# Fitting a minibinder to a DUF5130 protein

The surface this binder covers consists of an exposed β-strand and a neighbouring helix on a DUF5130 family protein from Actinospica. The binder, a 66-residue miniprotein, lays its first strand alongside the target's strand and rests its other strands against the helix. Every structure and binding outcome here is a prediction from modelled complexes, not a measurement.

Target sequence (possibly one domain of the protein): MAPGEATVIESAQIQRAIKIAEKRTGLNWSVFVGDLGAEPRAEALARHGALGPAAAESVLLAVDPAKHRLEIVTGSRARKRLDDRSCALAAASMAGTFAVRDLDGGIARGILALVEHVRRG

Starting binder: DREPWEVYPWKDDGRLIPLRVTLIEKRRDADGRVVEVILEVRIRDEDGERVFRLRLPFPRDDDDDR

Here is the predicted structure of the unmutated complex.
């Protein structure tokens, strides 16, 4: 379990989406679902940095369902392959899916939506 | 449910543009499954606040084309 008593998603749907995303993009994709604390953006940035040397090529989706927060953190090299419009559309789509209480499906589809717009590096 | 989601994607130049996403409407098929939602997206930047609607379809198991 992640620190702060957050729950790691054990969803086969999300794990499958991550494997597809990594295979198709060469980027690292991570998901956290749980309490992001009083400063959700700062927590998401810290969790992204904790990915270590691979962080530059990593995308983290951090979701705090209780606070209705979604943080997308892209590493410096990953960010060059994803534009703001694609990130914004995927994020809005995920939030809409979360609003109908389909957290696993929203995350999985959001990852795949982002993948469709990743430029080849 | 009705409370908005705050979403923080990155902007190309590294500045953060928060999005506020609210569910406006759900559309269901004959089986009662949600197949589409209408979202209100609010964007606040240095030029002010913009609001627009986004229609989000939900794919079914039989509709997995890309």
């Amino acid at each position: 379990m992640a620190p702060g008593e957050a729950t790691v998603i054990e969803s086969a749907q999300i794990q499958r989406a991550i494997k597809i995303a990594e295979k198709r993009t060469g980027l690292n994709w991570s998901v956290f679902v749980g309490d992001l604390g009083a400063e959700p953006r700062a927590e998401a940035l810290a969790r992204h940095g904790a990915l270590g040397p691979a962080a530059a090529e990593s995308v983290l989706l951090a979701v705090d369902p209780a606070k209705h927060r979604l943080e997308i953190v892209t590493g410096s090299r990953a960010r060059k392959r994803l534009d703001d419009r694609s990130c914004a559309l995927a994020a809005a789509s995920m939030a809409g899916t979360f609003a109908v209480r389909d957290l696993d499906g929203g995350i999985a589809r959001g990852i795949l939506a982002l993948v469709e717009h990743v430029r080849r590096g | 449910d009705r409370e908005p989601w705050e979403v923080y994607p990155w902007k190309d130049d590294g500045r953060l543009i928060p999005l506020r996403v609210t569910l406006i409407e759900k559309r269901r098929d004959a089986d009662g499954r949600v197949v589409e939602v209408i979202l209100e997206v609010r964007i606040r930047d240095e030029d002010g606040e913009r609001v627009f609607r986004l229609r989000l379809p939900f794919p079914r198991d039989d509709d997995d084309d890309r």

Each trial mutates the binder and is compared with the parent sequence, meaning the best design so far.

## The first strand and outlying positions

Problem 1. What impact does K11→F + L56→Q have on binding strength?

Solution. Predicted strength is essentially unaffected. In the binder's first strand, K11 lies against target D84, while F11 also reaches R79 and C87. In the fourth strand, Q56 hydrogen-bonds to target S93 but gives up the leucine's contact with G96. Binder D13 gains a salt bridge to target R79, and binder Y8 loses a hydrogen bond to R41. Gains and losses may cancel, and the parent sequence stays.

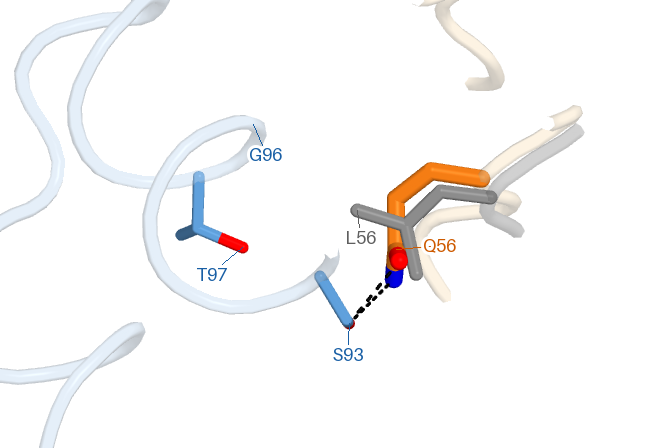
L56→Q near S93, G96 and T97, with the old side chain gray, the new one orange and target residues blue. Each close-up shows one of several predicted models, with close polar atoms joined by dashes; the text counts only contacts that most of the models share.

Problem 2. Might V7→M make this a weaker binder?

Solution. Yes, it is predicted to be weaker. Binder V7 sits between L70 on the target's strand and A91 on its helix. The methionine variant cannot be placed reliably, so its contacts are unknown. A compact, β-branched residue plausibly suits this space better than a long, flexible one.

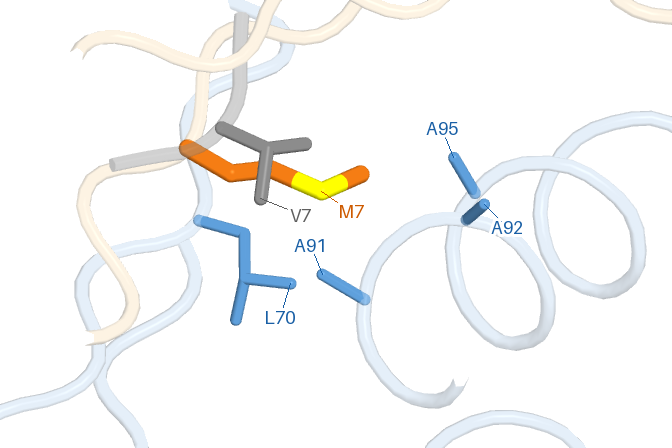
V7→M beside target L70, A91, A92 and A95.

Problem 3. Is R66→E likely to harm binding?

Solution. No, it is predicted to be neutral. Neither residue keeps steady contact with the target from the binder's tail, which probably explains why reversing the charge matters so little. A new contact between binder W10 and target I72 brings no clear benefit.

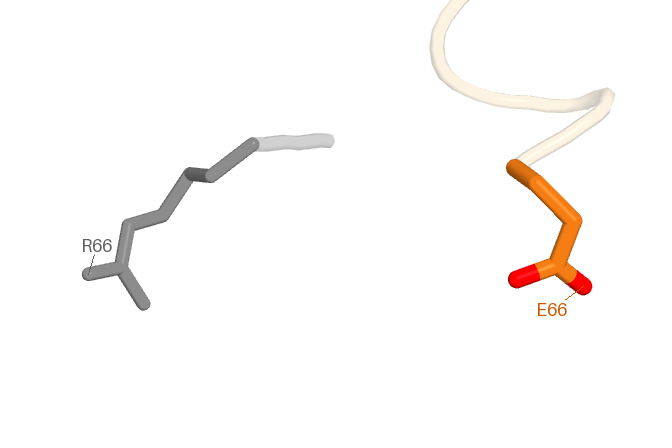
R66→E, with the old binder laid onto the new pose and no target residue close enough to draw.

Problem 4. How does K11→R + L16→I fare against the parent sequence?

Solution. It fares about equally in the prediction. Binder K11 rests against target D84, whereas R11 only grazes R41 and R79. In the second strand, I16 loses the leucine's contact with target R41. Neither original contact appears essential here.

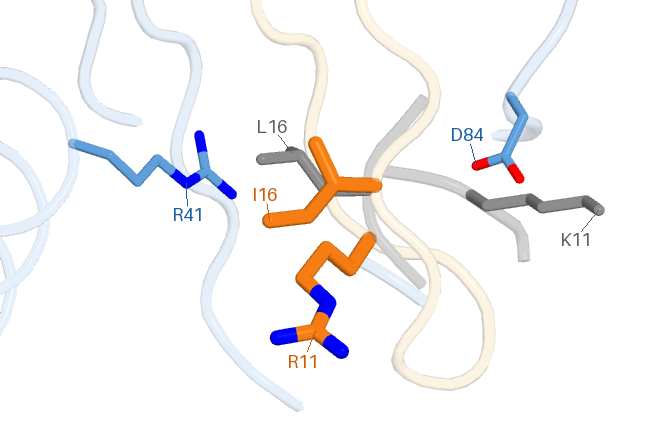
K11→R + L16→I near target R41 and D84.

## Along the paired strands

Problem 5. Is complex formation favoured or disfavoured by V7→P + Y8→D?

Solution. It is predicted to be disfavoured, and no dependable pose emerges. In the parent sequence, V7 touches target L70 and A91, while Y8 shares backbone hydrogen bonds with L70 and lies across R69 and E71. Proline fits β-strands poorly, and aspartate would replace a broad ring with a negative charge near E71. Either mutation could be responsible.

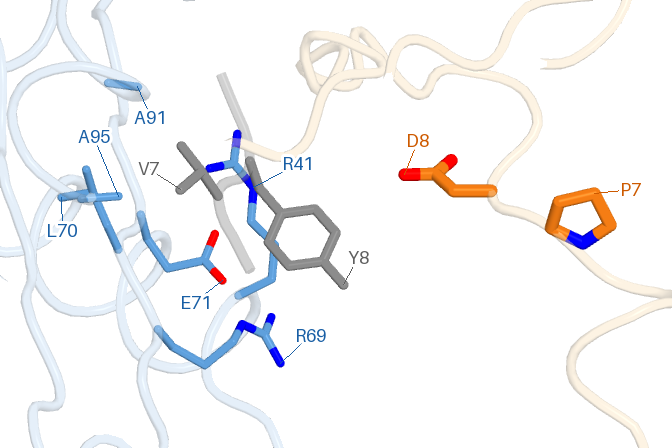
V7→P + Y8→D laid onto the earlier design's pose, near target R41, R69, L70, E71 and A91.

Problem 6. Does binding rise after W10→S?

Solution. No, predicted binding stays flat. Binder W10 leans on target R79. Serine gives that up, but its backbone pairs with target I72 and it touches V73. Longer strand pairing may compensate for the missing ring.

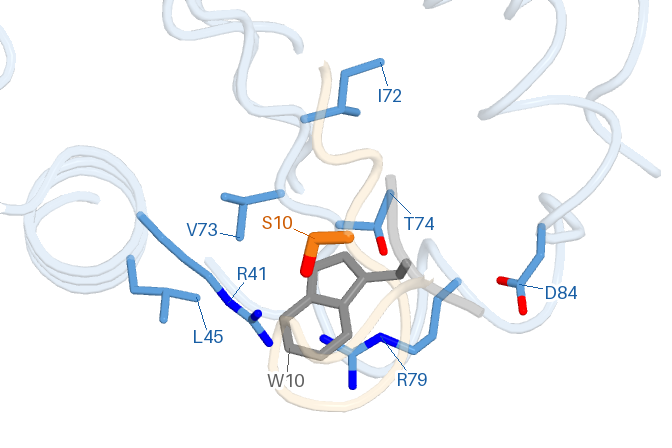
W10→S near target I72, V73, T74 and R79.

Problem 7. What does D12→Y do to binding strength?

Solution. Predicted strength is about the same. In the loop after the binder's first strand, D12 sits close to the like charge of target D84. Tyrosine removes that pairing, keeps a backbone hydrogen bond to D84 and lies against R79 and K80, while binder L56 loses contact with target G96. Relieving the apparent repulsion yields no net gain.

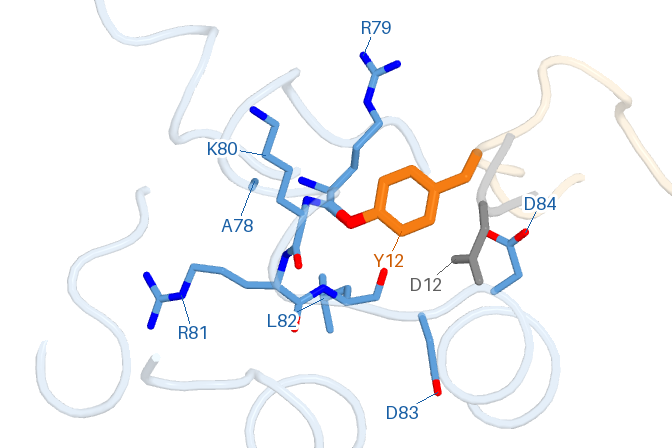
D12→Y near target R79, K80 and D84.

Problem 8. Could E6→K make this a weaker binder?

Solution. Yes, the prediction is for a weaker binder, with an uncertain pose. Binder E6 pairs through its backbone with target H68 and L70, and its side chain lies against R69. Lysine would put a positive charge beside that arginine, so repulsion is a reasonable inference.

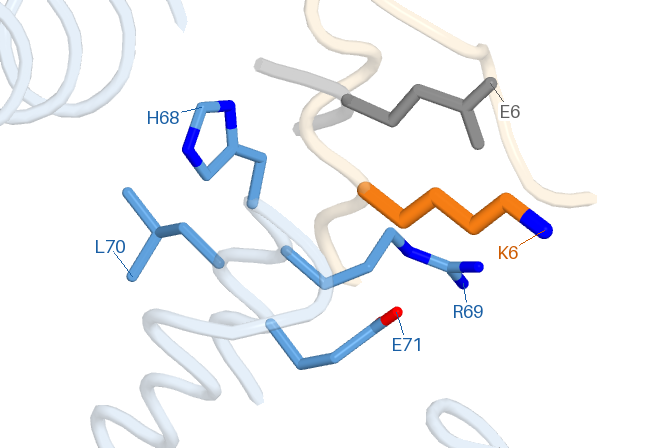
E6→K laid onto the earlier design's pose, beside target H68, R69, L70 and E71.

Problem 9. Is E3→H likely to be harmful?

Solution. No, it is expected to be neutral. This residue in the binder's opening loop keeps its backbone hydrogen bond to target H68, and histidine adds some contact with the same residue. Binder Y8 loses its hydrogen bond to target R41. Side-chain identity seems to matter little at position 3.

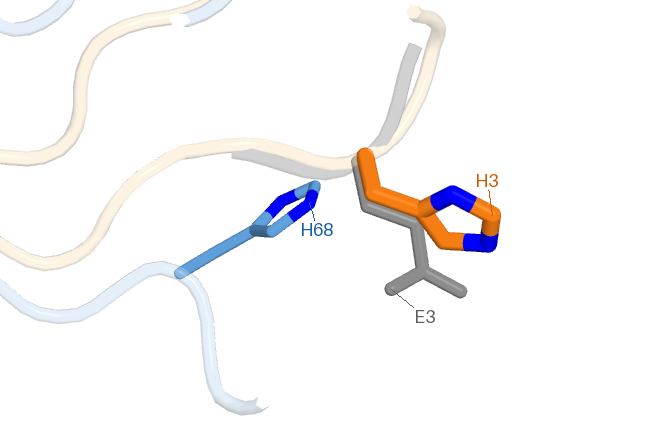
E3→H beside target H68.

Problem 10. How does P4→Y + W5→L compare with the parent sequence?

Solution. It is predicted to fare worse, and its placement is unreliable. Binder P4 only brushes target H68, but W5 nestles among V63, P65, H68, R69, A95 and F98. Losing that large ring is the likelier cause, although this trial cannot separate the mutations.

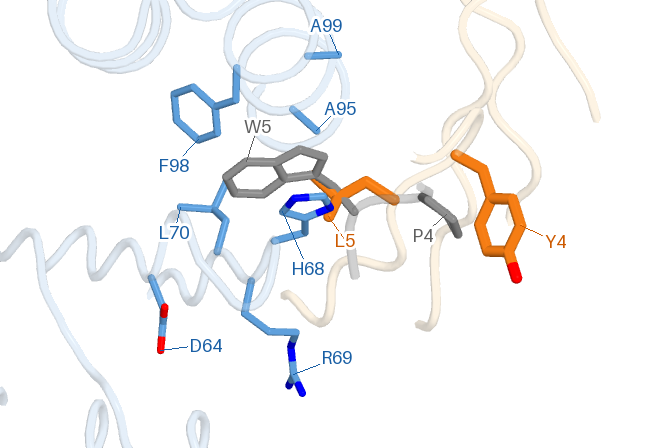
P4→Y + W5→L near target H68, R69, L70, A95 and F98.

## Side chains facing the helix

Problem 11. Does L39→S favour or disfavour complex formation?

Solution. Neither, according to the prediction. In the binder's third strand, L39 covers target G96, which serine hardly reaches. Binder V37 now contacts G96 and may make up the difference.

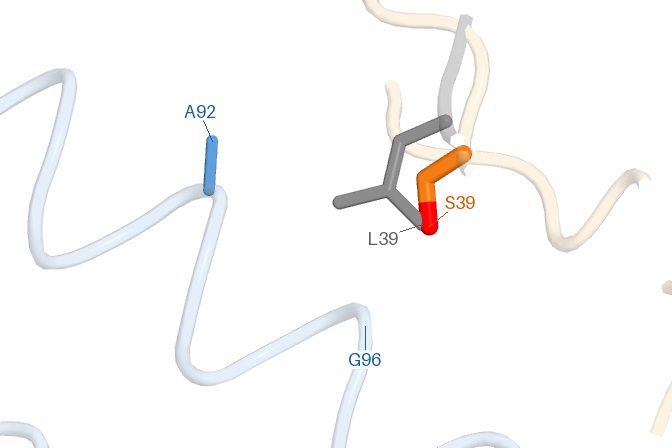
L39→S near target A92 and G96.

Problem 12. Does binding rise after P9→I?

Solution. Yes, predicted binding rises greatly, and this variant becomes the parent sequence. Binder P9 touches C87 and A88 on the target's helix. Isoleucine keeps both contacts and also reaches I72 on the target's strand. It favours β-structure and has the backbone NH that proline lacks, so it probably improves both the strand and the nonpolar fit.

Nearby, binder W10 gains contact with target L45 and a backbone hydrogen bond to T74, and K11 forms a salt bridge with D84. Binder D12 no longer sits near the charge of D84. The loss of the V7 contact with target A91 and the Y8 hydrogen bond to R41 seems easily outweighed.

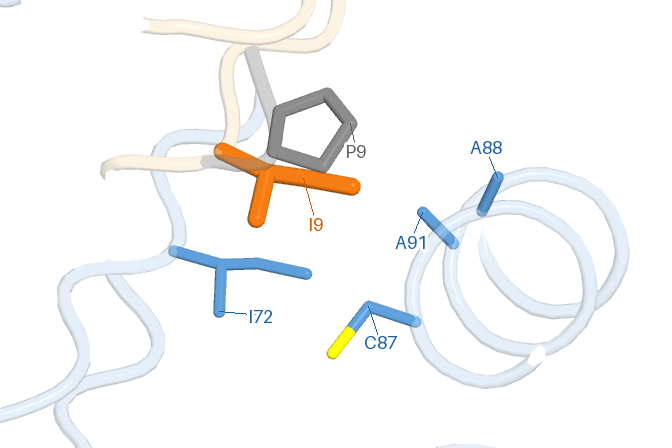
P9→I among target I72, C87, A88 and A91.

Problem 13. What impact does W5→L have on binding strength?

Solution. Predicted strength decreases sharply, and the binder has no trustworthy pose. This time the mutation stands alone, so removing the tryptophan is enough to do the damage. Leucine is also hydrophobic, but probably too small to span the pocket from target V63 and P65 to A95 and F98.

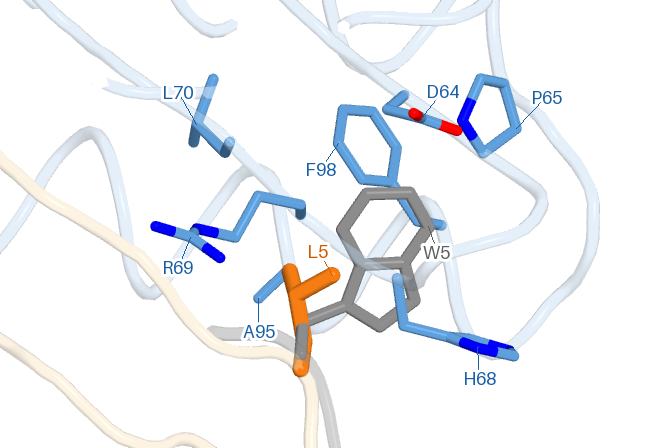
W5→L near target P65, H68, R69, A95 and F98.

Problem 14. Would V7→W make this a weaker binder?

Solution. Yes, far weaker in the prediction. Valine rests against target L70 in the parent sequence, while the tryptophan variant cannot be positioned with confidence. Together with the methionine result, this suggests there is little spare room at position 7.

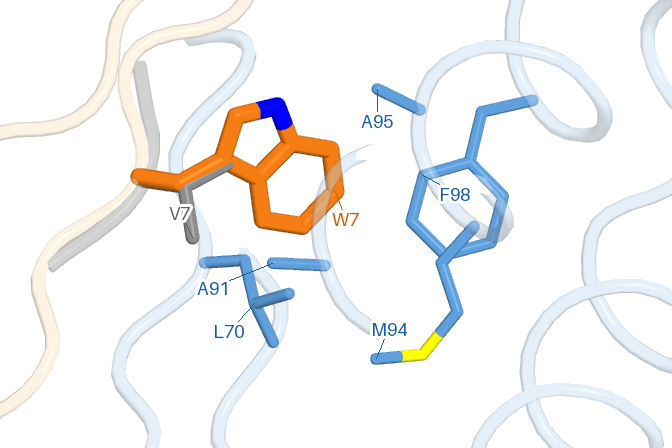
V7→W near target L70, A91, M94, A95 and F98.

Problem 15. Is I9→L + K11→E likely to harm binding?

Solution. Yes, it is predicted to be harmful. Binder L9 touches the same target residues as I9, namely I72, C87 and A88. E11 trades the lysine's salt bridge to target D84 for one to R79 and brings a like charge close to D84. Binder D12 loses its own bridge to R79, though Y8 gains a hydrogen bond to R41. Charge repulsion or leucine's lower strand preference could each contribute.

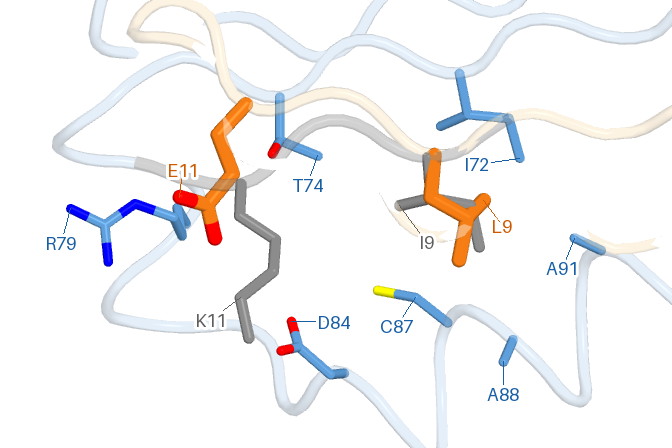
I9→L + K11→E near target I72, R79, D84, C87 and A88.

## The end of the first strand and other sites

Problem 16. How does W10→N fare against the parent sequence?

Solution. It is predicted to fare better and is carried forward. Binder W10 lies against target R41, L45 and V73, with backbone hydrogen bonds to I72 and T74. Asparagine keeps the V73 contact, pairs backbone to backbone with both I72 and T74, and adds hydrogen bonds to R41, E71 and the I72 backbone. Binder G14 also gains a hydrogen bond to target R41. The amide seems to suit these polar partners, which serine did not fully engage in the earlier parent sequence.

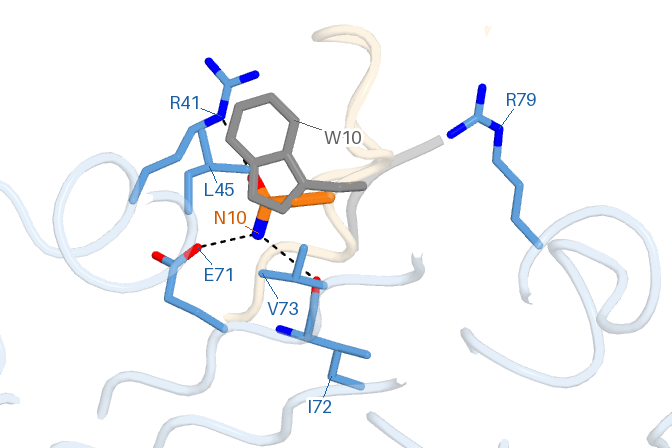
W10→N among target R41, L45, E71, I72 and V73.

Problem 17. Is complex formation favoured or disfavoured by K11→F + D12→G?

Solution. It is predicted to be favoured, and both mutations join the parent sequence. F11 gives up the lysine's salt bridge to target D84 but spreads across T74, R79, D84 and C87. G12 keeps the backbone pairing with T74 and adds another hydrogen bond to it, while shedding the aspartate's contacts with G75, S76 and R79.

Binder R15 now forms a salt bridge with target D84, W5 reaches A99 and N10 touches L45, though G14 loses its bond to R41. Glycine's flexibility may help the ring settle. Neither mutation can claim the gain alone, and F11 brought no net benefit alongside Q56 earlier.

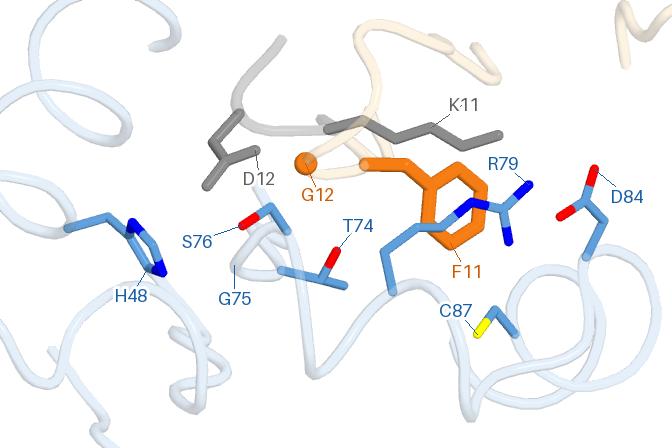
K11→F + D12→G near target T74, G75, S76, R79, D84 and C87.

Problem 18. Does binding rise after E6→L + P59→I?

Solution. No, predicted binding stays level, and the parent sequence is kept. Binder L6 retains the backbone pairing with target H68 and L70, and loop position 59 has no steady target contact with either residue. A negative charge at position 6 thus seems dispensable, which fits the idea that lysine's positive charge caused the earlier drop.

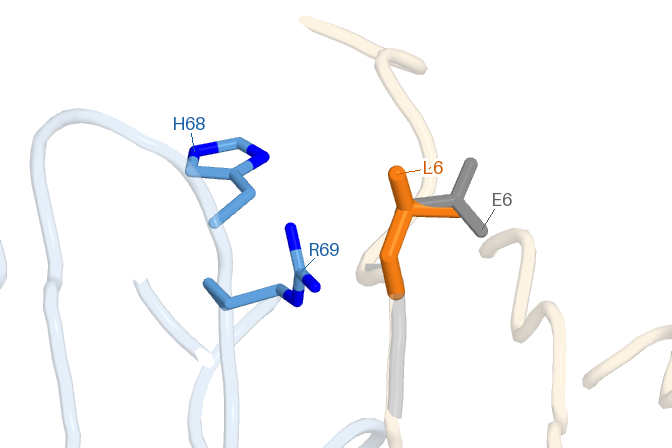
E6→L beside target H68 and R69.

## What this target wants

The best design overall comes from trial 17 and carries P9→I + W10→N + K11→F + D12→G. It is predicted to bind far better than the starting design, and its modelled interface is confident.

Final binder: DREPWEVYINFGDGRLIPLRVTLIEKRRDADGRVVEVILEVRIRDEDGERVFRLRLPFPRDDDDDR

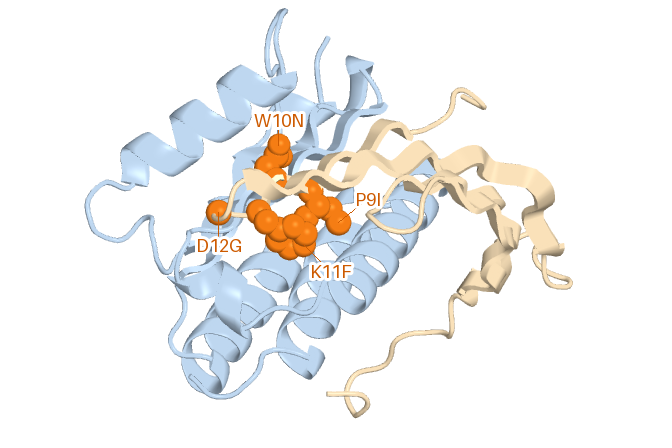
The whole final complex, with the target pale blue, the binder pale orange and side chains that differ from the start as orange spheres.

The predictions favour a binder whose residues 6 to 12 pair with the target's backbone from H68 to T74. Along this edge they favour tryptophan at position 5 for the pocket by target F98, compact valine at 7 against L70, and isoleucine at 9 between I72 and the helix. Tyrosine at 8 covers target R69 and E71, though it is never tested alone. Position 10 does best with asparagine, which can hydrogen-bond near target E71, and phenylalanine at 11 is favoured together with glycine at 12. The other strands cover the helix with mostly nonpolar side chains, and the substitutions tried there, as in the tail, change little.

The predictions argue against shrinking W5, enlarging V7, placing lysine at 6 beside target R69, or keeping proline at 9. They also disfavour proline at 7 combined with aspartate at 8, and leucine at 9 combined with glutamate at 11.